# Fitting an antibody to a YgjP-like metallopeptidase domain

This site posed a mixed chemical problem. A helical surface rich in leucine, alanine and phenylalanine lay beside arginine and glutamate side chains, so a binder had to cover a nonpolar patch while accommodating charges of both signs. The target was a YgjP-like metallopeptidase domain-containing protein, possibly a single domain of it, and the binder was an antibody Fv. Every structure and binding outcome here came from computation, not experiment.

Target sequence: MQVRPSTDEARCREILDAWYRDQIREALPALMAKWEPVVGVKAARVFVQRMKTKWGGCNPASRAIRLNTDLAKKPAECLEYIVVHEMTHLLEPTHNARFTALMDLFLPQWQHLRKLLNELPVRHEEWDY

Starting design: VH: QVQLQESGPGLVKPSETLSLTCTVSGFPVKGKFWHWVRQAPGKGLEWLGVILSKKYQEYNTPFTSRLTISVDTSKNQFSLKLSSVTAADTAVYYCAREFEEYFDHWGQGTLVTVSS VL: EIVLTQSPDFQSVTPKEKVTITCRASQSVKKNLHWYQQKPDQSPKLLIKHASQSASGIPSRFSGSGSGTDFTLTINSLEAEDAATYYCQQGDDDLFTFGQGTKLEIK

A model of the two together, with the target as the first chain:
């Protein structure tokens, strides 16, 4: 028995977070190979990290895409949607009419997937033991 | 490898419709923004409009009532129709591909003369 | 509509000299300003994208600078083949516009 349960909980949380990152990293090569040709872009870097408020991000200048590790807790189509969404920001940095028109072409069901993604809580998945 | 080629009648009568087609080779037309730009003899470049899809087009303000841009993904083409033309519409017409809000490829241009 | 105003409209230049062309936008376009070269009876050719980035295959004597409303195209050590008309262009999510053009001729 560990003498400090909070230390054991922190270590277990680290292991679980690493496992979630690995799940997303394992899925990424297929998603990038599928979608980079369709969107017509090439990401320079893809980061997988836990994020408190966002499912993903894009830095168009560095061509870097960020994906929240919490996407590993969602249906696979939610990860796919976020990948396409952030790749499209390499073409259109803001959520304007041009961005919406691109998403309608690339992933016609994207608004349904956004709604599905937003209906599921993120913080309910935190492991305290 | 990407090539754009304008085609259509070089002479159009006043009040009729100017119709041009841009044939794209070496790259699929779907998923990119495609533009028409014209240049009257001895004048500067004038942007006419853009198309992404059947659901998304934008036109330069003076042309909103006369200009239609369309796309045919099965033929890998996009087209321009300008109605009610006058001599002021005499110009070289270019098609162009957009990337990141600049034009990275241009057609060779085609002269359209509006004359009786 | 964002109006782009180039200066000068015309310039007669000597080979090997430094040439500066300016483009002023009626409102900020950030770095979304691009430069084209057009030789007689030819299509425009992209020179500079996003204010300062050279397009593929463009000689190093061409450079761009600026942001916001004031932009400059510079040709260091002008060559005879650089006689052309030069255009700036913007497309900041709205309507696309071109400057009126700057014609360079060789003395």
């Amino acid at each position: 028995m560990q003498v400090r349960p909070s230390t054991d909980e922190a270590r277990c949380r680290e292991i679980l977070d690493a496992w979630y990152r690995d799940q997303i990293r394992e899925a990424l090569p297929a998603l990038m190979a599928k979608w980079e040709p369709v969107v017509g872009v090439k990401a320079a870097r893809v980061f997988v990290q836990r994020m408190k408020t966002k499912w993903g991000g894009c830095n168009p200048a560095s061509r870097a895409i960020r994906l929240n590790t919490d996407l590993a807790k969602k249906p696979a189509e939610c990860l796919e949607y976020i990948v396409v969404h952030e790749m499209t920001h390499l073409l259109e940095p803001t959520h304007n009419a041009r961005f919406t028109a691109l998403m309608d072409l690339f992933l016609p069901q994207w608004q349904h997937l956004r709604k599905l993604l937003n209906e599921l809580p993120v913080r309910h998945e935190e492991w305290d033991y | 490898q990407v090539q754009l080629q304008e085609s259509g009648p070089g002479l159009v009568k006043p009040s009729e419709t100017l119709s041009l087609t841009c044939t794209v080779s070496g790259f699929p037309v779907k998923g990119k923004f495609w533009h028409w730009v014209r240049q009257a003899p001895g004048k500067g470049l004038e942007w006419l409009g853009v198309i992404l899809s059947k659901k998304y087009q934008e036109y330069n303000t003076p042309f909103t009532s006369r200009l239609t841009i369309s796309v045919d993904t099965s033929k890998n083409q996009f087209s321009l129709k300008l109605s009610s033309v006058t001599a002021a519409d005499t110009a070289v017409y270019y098609c162009a591909r957009e990337f990141e809000e600049y034009f990275d490829h241009w057609g060779q241009g085609t002269l359209v003369t509006v004359s009786s | 509509e964002i109006v782009l105003t180039q200066s000068p409209d015309f310039q007669s230049v000597t080979p090997k000299e430094k040439v500066t062309i300016t483009c002023r936008a009626s409102q900020s376009v950030k770095k979304n300003l691009h430069w084209y070269q057009q030789k007689p009876d030819q299509s425009p050719k992209l020179l500079i994208k996003h204010a300062s980035q050279s397009a593929s295959g463009i000689p190093s004597r061409f450079s761009g600078s600026g942001s916001g409303t004031d932009f400059t195209l510079t040709i260091n050590s002008l060559e005879a083949e650089d006689a052309a008309t030069y255009y700036c262009q913007q497309g900041d999510d709205d309507l696309f516009t071109f400057g009126q053009g700057t014609k360079l001729e060789i003395k």

Residues were numbered sequentially along each chain, without an antibody numbering scheme. In the starting model, heavy Lys30 and Phe33 of CDR-H1 and heavy Leu52 and Tyr56 of CDR-H2 lay along the target helix bearing Ala97, Arg98, Ala101, Leu102 and Leu105. In CDR-H3, heavy Glu98 formed a salt bridge with target Arg98, and heavy Glu100 formed one with target Arg63. Heavy Glu98 and Glu101 both sat near target Glu92. Each candidate was built on the working design, meaning the best one so far, and compared with it.

## 1. Tryptophan in place of heavy Tyr56

In silico, affinity declined with tryptophan in place of heavy Tyr56. The tyrosine had rested against target Ala97, Arg98 and Ala101, whereas the variant could not be placed on the target with confidence. The larger ring may have fitted poorly so close to the helix, though no reliable structure showed this. Tyrosine stayed.

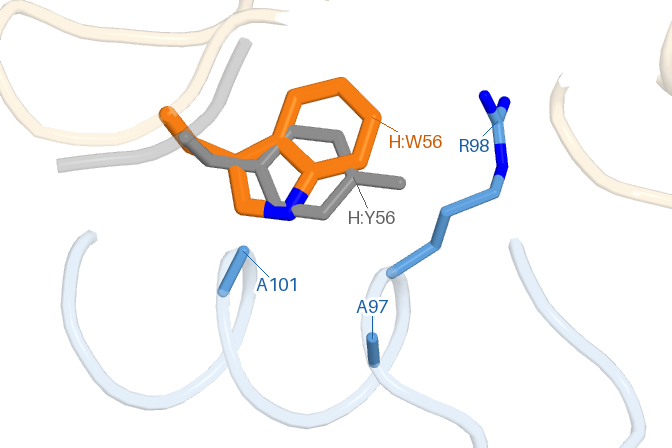
Tryptophan (orange) in place of heavy Tyr56 (gray), with target Ala97, Arg98 and Ala101 in blue. Each close-up shows one of several predicted models, with close polar atoms joined by dashes; a bond that most other predictions lack is treated as absent in the text.

## 2. Leucine in place of heavy Gly31

Introducing leucine in place of heavy Gly31 gave looser predicted binding. This CDR-H1 glycine had only grazed target Leu102, Leu105 and Phe106. Leucine matched those neighbours in chemistry, but the modelled complex became uncertain, perhaps because there was too little room for a side chain that large. Glycine was retained.

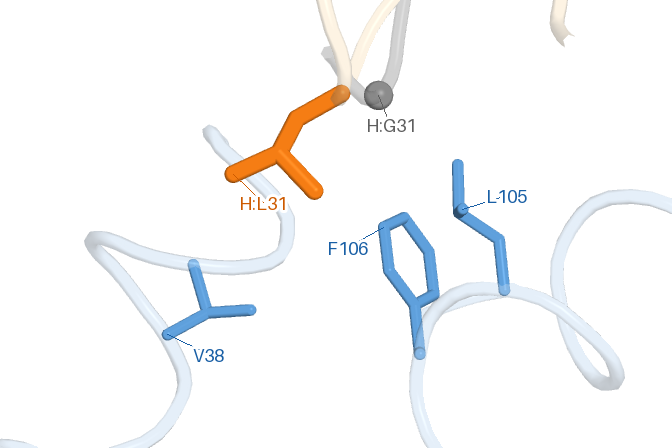
Leucine in place of heavy Gly31, with target Val38, Leu105 and Phe106.

## 3. Leucine in place of heavy Phe99

As for leucine in place of heavy Phe99, the candidate was predicted to bind much like the working design. The CDR-H3 phenylalanine had brushed target Gly40 and Leu91, and leucine brushed only Leu91. Elsewhere, heavy Lys32 gained a hydrogen bond to the backbone of target Val39, and heavy Glu98 was no longer close to target Glu92. These shifts brought no net benefit, and phenylalanine stayed.

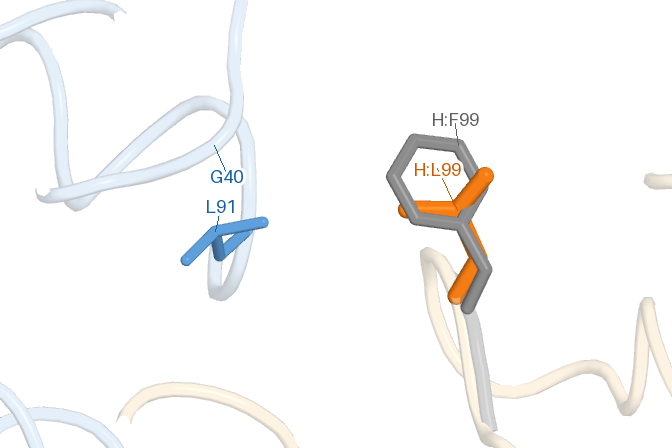
Leucine in place of heavy Phe99, with target Gly40 and Leu91.

## 4. Threonine in place of heavy Ser53

Computed affinity with threonine in place of heavy Ser53 was on par with the working design. Both residues made only glancing contact with target Leu105 from CDR-H2, so the extra methyl group apparently found little to cover. The replacement was not adopted.

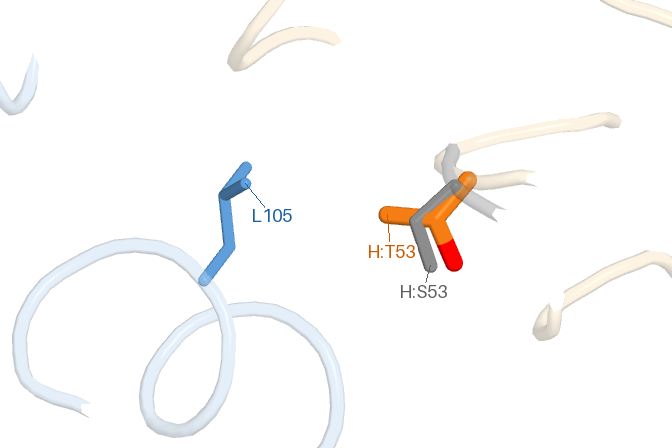
Threonine in place of heavy Ser53, beside target Leu105.

## 5. Arginine in place of heavy Glu101

Putting arginine in place of heavy Glu101 gave far tighter predicted binding. The CDR-H3 glutamate had held a negative charge near target Glu92. Arginine formed a salt bridge with that loop residue and also lay against target Arg98, despite their shared positive charge.

The likely source of the gain was that a single change both removed a repulsion and created an attraction. Arginines can also stack through their flat guanidinium groups, especially when nearby carboxylates offset the charge, which may have made the approach to target Arg98 acceptable. This candidate became the working design.

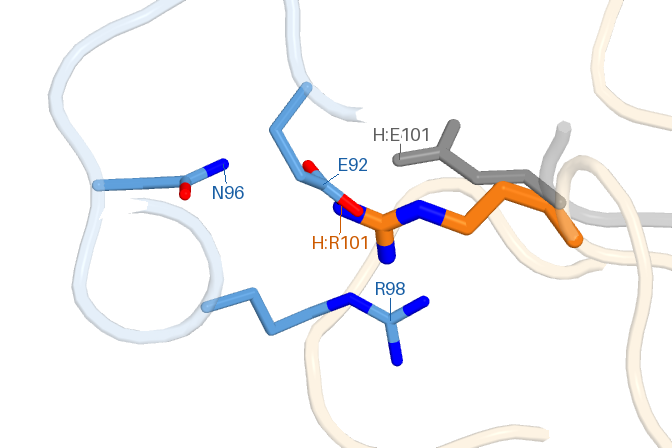
Arginine in place of heavy Glu101, with target Glu92, Asn96 and Arg98.

## 6. Threonine in place of heavy Gly31

With threonine in place of heavy Gly31, the antibody was expected to bind about as well as before. Threonine settled against target Leu105 and Phe106, which glycine had only skimmed, but heavy Lys30 lost its contact with Leu105. The neighbouring positions seemed to trade contact with the same patch. Glycine remained in the working design.

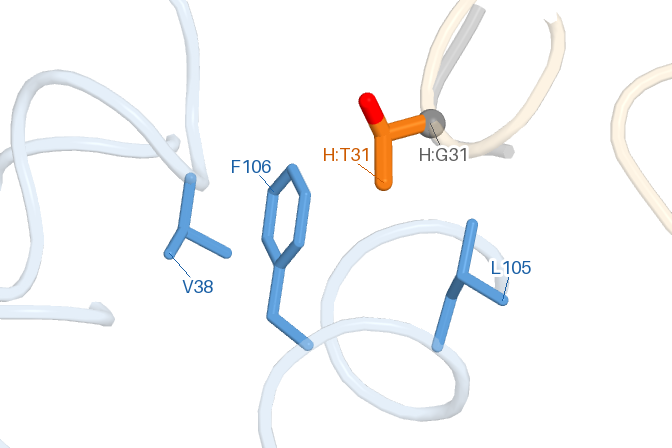
Threonine in place of heavy Gly31, with target Val38, Leu105 and Phe106.

## 7. Leucine in place of heavy Trp34

Modelled affinity held level with leucine in place of heavy Trp34. Neither side chain made a lasting contact with the target from this CDR-H1 position, which fitted the neutral result. That result did not establish whether the antibody's own fold would tolerate the change. Tryptophan was kept.

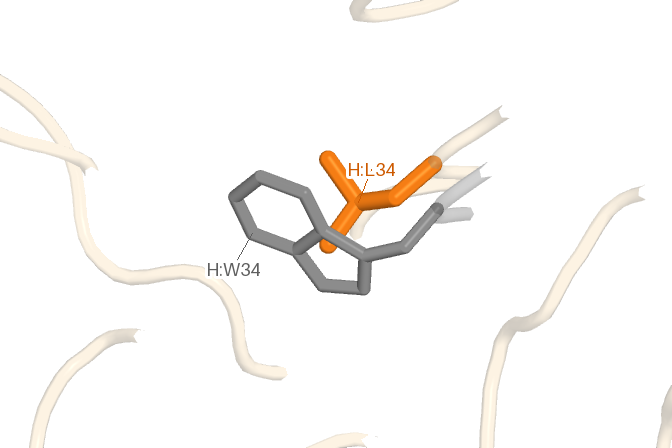
Leucine in place of heavy Trp34, with no target residue near enough to be drawn.

## 8. Aspartate in place of heavy Glu98

Introducing aspartate in place of heavy Glu98 loosened predicted binding. Both acids formed the salt bridge to target Arg98, and light Asp94 even gained contact with that arginine, so the contacts did not explain the decline. One possibility was that aspartate, shorter by a methylene group, made the bridge with poorer geometry. Glutamate stayed.

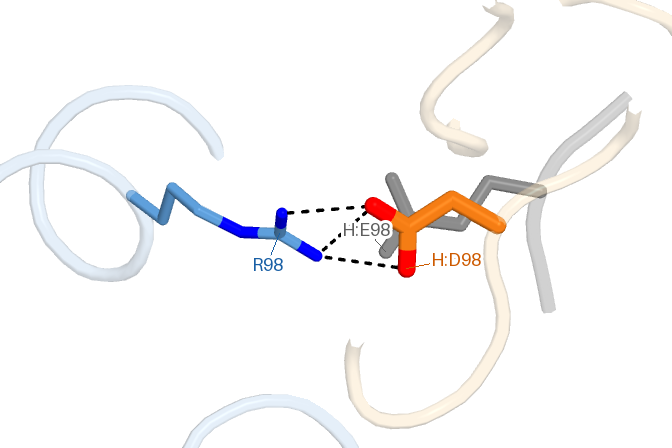
Aspartate in place of heavy Glu98, beside target Arg98.

## 9. Asparagine in place of heavy Ser53

As for asparagine in place of heavy Ser53, predicted binding matched that of the working design. Like serine and threonine, asparagine only skimmed target Leu105. The position appeared peripheral and indifferent among these small polar residues, and serine was left in place.

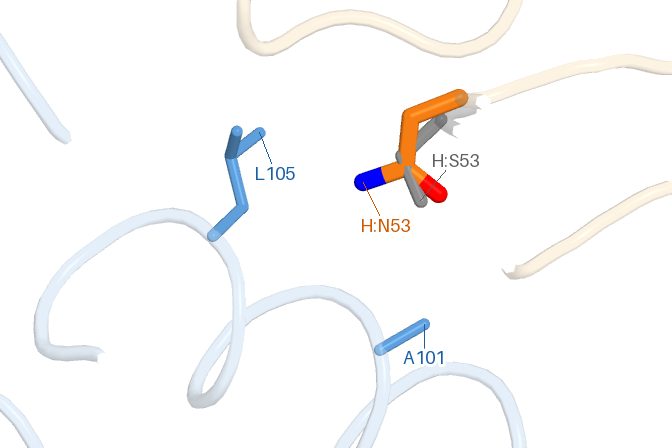
Asparagine in place of heavy Ser53, with target Ala101 and Leu105.

## 10. Tyrosine in place of heavy Arg101

In silico, tyrosine in place of heavy Arg101 lowered affinity relative to the working design. The ring preserved contact with target Arg98, but the salt bridge to target Glu92 became a hydrogen bond. Light Asp94 gained packing and a salt bridge with target Arg98, without making up the difference. A neutral donor seemed a poorer partner for Glu92 than arginine, which was retained.

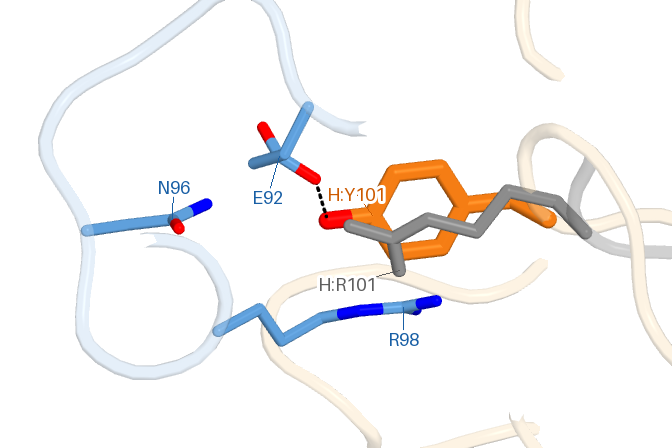
Tyrosine in place of heavy Arg101, with target Glu92, Asn96 and Arg98.

## 11. Lysine in place of heavy Arg101

Putting lysine in place of heavy Arg101 led to looser computed binding. Lysine likewise bridged to target Glu92 and lay against target Arg98, so the contacts alone did not separate the two. Arginine's broad, flat head offers more hydrogen-bonding directions and more stacking surface than lysine's compact amine, and these may have mattered alongside charge. Arginine stayed.

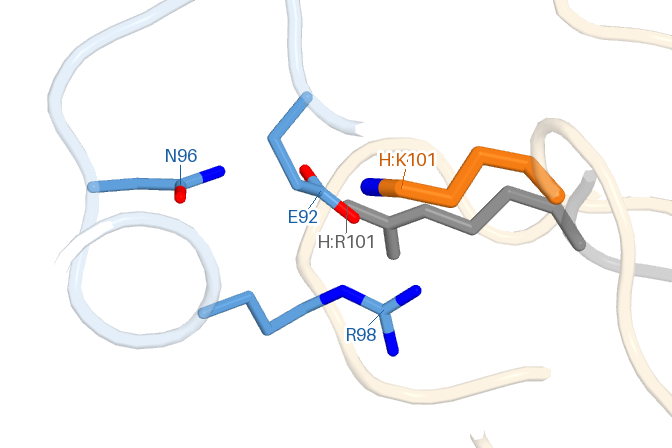
Lysine in place of heavy Arg101, with target Glu92, Asn96 and Arg98.

## 12. Glutamate in place of heavy Lys30

With glutamate in place of heavy Lys30, the candidate was predicted to hold the target about as tightly as the working design did. Both side chains leaned on target Leu105. Since reversing the charge made little difference, the contact probably depended on the methylene groups that both possess. The replacement was not carried forward.

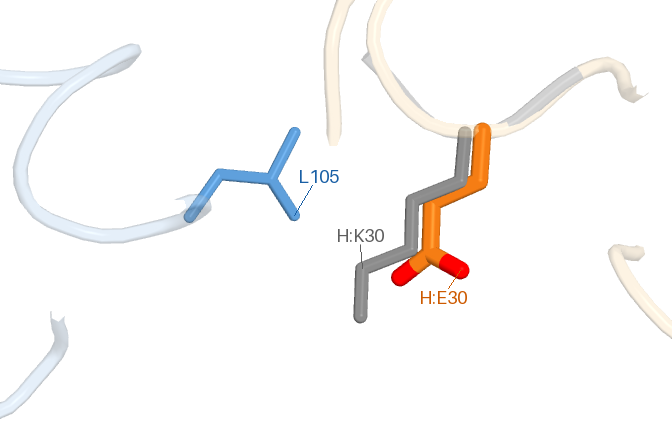
Glutamate in place of heavy Lys30, beside target Leu105.

## 13. Phenylalanine in place of heavy Lys30

Computed affinity improved with phenylalanine in place of heavy Lys30. Lysine had reached target Leu105, whereas the ring covered both Leu105 and Phe106. An aromatic side chain plausibly buried more of this nonpolar surface than either lysine or glutamate could, without bringing a charge close to it. Heavy Phe30 joined heavy Arg101 in the working design.

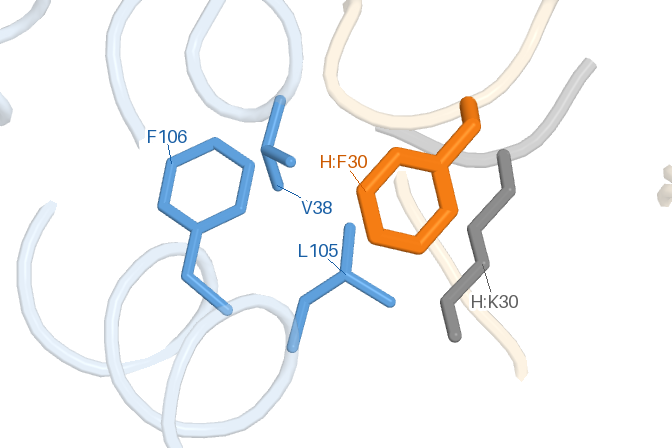
Phenylalanine in place of heavy Lys30, with target Val38, Leu105 and Phe106.

## 14. Aspartate in place of heavy Gly31

Introducing aspartate in place of heavy Gly31 weakened predicted binding. Glycine had been in faint contact with target Leu91, Leu102, Leu105 and Phe106. Aspartate pressed against Phe106 while heavy Phe30 lost its hold on that residue, although heavy Ser53 gained firmer contact with target Leu105.

The likely costs were a carboxylate in nonpolar surroundings and the disturbance of the neighbouring ring. As with threonine, contact gained at heavy position 31 came with contact lost at position 30. Glycine was kept.

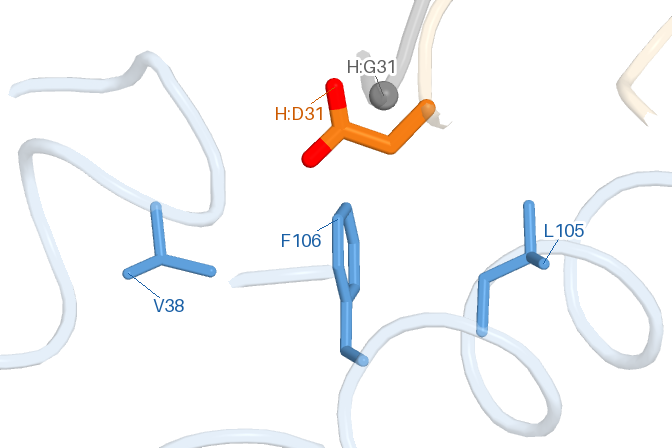
Aspartate in place of heavy Gly31, with target Val38, Leu105 and Phe106.

## 15. Lysine in place of heavy Glu100

As for lysine in place of heavy Glu100, the candidate was predicted to bind more tightly. The glutamate had bridged to target Arg63 in the starting model, but in the working design it no longer had a stable partner. Lysine made only marginal contact with target Arg63 and Leu90, too little to explain the gain. Making CDR-H3 less negative in the region of target Glu92 may have helped, but that remained conjecture. Heavy Lys100 was carried forward.

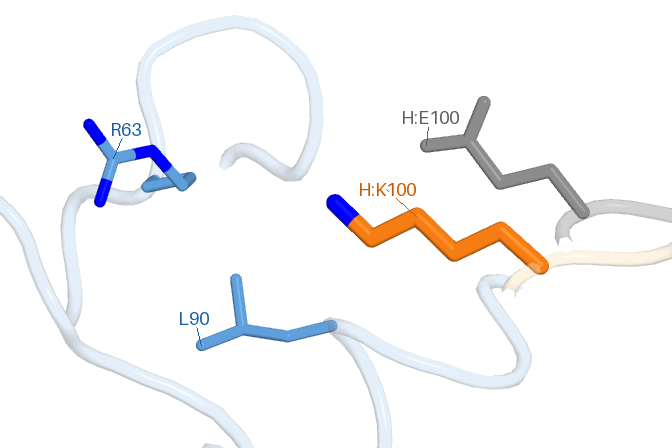
Lysine in place of heavy Glu100, with target Arg63 and Leu90.

## 16. Tyrosine in place of heavy Glu98

Modelled affinity fell sharply with tyrosine in place of heavy Glu98. The glutamate had formed a salt bridge with target Arg98 while sitting near the like charge of target Glu92. Tyrosine lay against both residues and hydrogen-bonded to each. Further hydrogen bonds appeared between heavy Arg101 and target Thr94, the backbone of light Asp92 and target Arg98, and light Asp93 and target Asn96.

However, the salt bridge was gone, and heavy Tyr56 and Arg101 both lost their packing against target Arg98. The bulky neutral ring seemed to disrupt the arrangement around that arginine, at a cost the new hydrogen bonds could not repay. Glutamate stayed.

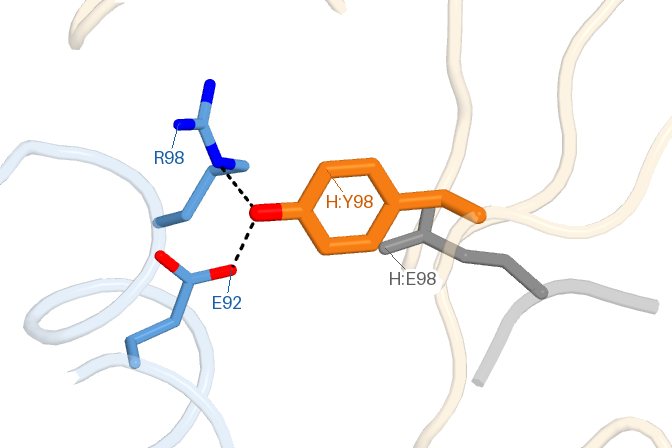
Tyrosine in place of heavy Glu98, with target Glu92 and Arg98.

## 17. Valine in place of heavy Arg101

Putting valine in place of heavy Arg101 gave looser predicted binding. Arginine had engaged target Glu92 and Arg98, while valine made no persistent contact, presumably being too short and lacking a charge. Light Asp94 again met target Arg98 in a salt bridge, and again this did not compensate. Arginine was retained.

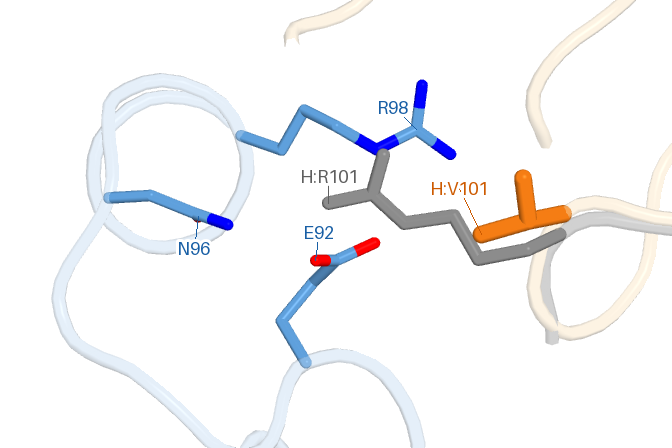
Valine in place of heavy Arg101, with target Glu92, Asn96 and Arg98.

## The final design

The best design carried three heavy-chain replacements: phenylalanine in place of Lys30, lysine in place of Glu100 and arginine in place of Glu101. It was predicted to bind far better than the starting antibody, and its interface was modelled with confidence.

Final sequence: VH: QVQLQESGPGLVKPSETLSLTCTVSGFPVFGKFWHWVRQAPGKGLEWLGVILSKKYQEYNTPFTSRLTISVDTSKNQFSLKLSSVTAADTAVYYCAREFKRYFDHWGQGTLVTVSS VL: EIVLTQSPDFQSVTPKEKVTITCRASQSVKKNLHWYQQKPDQSPKLLIKHASQSASGIPSRFSGSGSGTDFTLTINSLEAEDAATYYCQQGDDDLFTFGQGTKLEIK

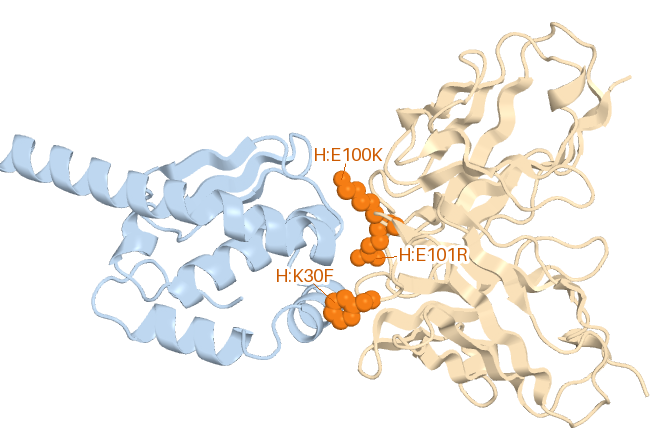
The whole final complex, with the target in pale blue, the binder in pale orange, and heavy Phe30, Lys100 and Arg101 as orange spheres.

## What this target wanted from a binder

The predictions favored a complementary pair of charges in CDR-H3, with heavy Arg101 facing target Glu92 and heavy Glu98 facing target Arg98. Side-chain shape appeared to matter as well as sign, since lysine at heavy 101 and aspartate at heavy 98 kept their salt bridges and still fared worse. Lysine was preferred to glutamate at heavy 100, for unclear reasons.

Along the target helix, the predictions favored aromatic and nonpolar cover, with heavy Phe30 on target Leu105 and Phe106, and heavy Tyr56 on target Ala97, Arg98 and Ala101. Heavy Phe33 and Leu52, which were never varied, covered the surface around target Leu102. Heavy Phe99 rested on target Leu91, although leucine had served about equally in the starting design. The replacements tried at heavy 34 and 53 made little difference.

The changes to avoid, by these predictions, were an acid, tyrosine or valine at heavy 101, tryptophan at heavy 56, and above all tyrosine at heavy 98. Heavy 31 was best kept small and uncharged, since it tolerated threonine but lost ground with leucine or aspartate. Extra contacts offered no predicted benefit when they came at the expense of those a neighbour already made.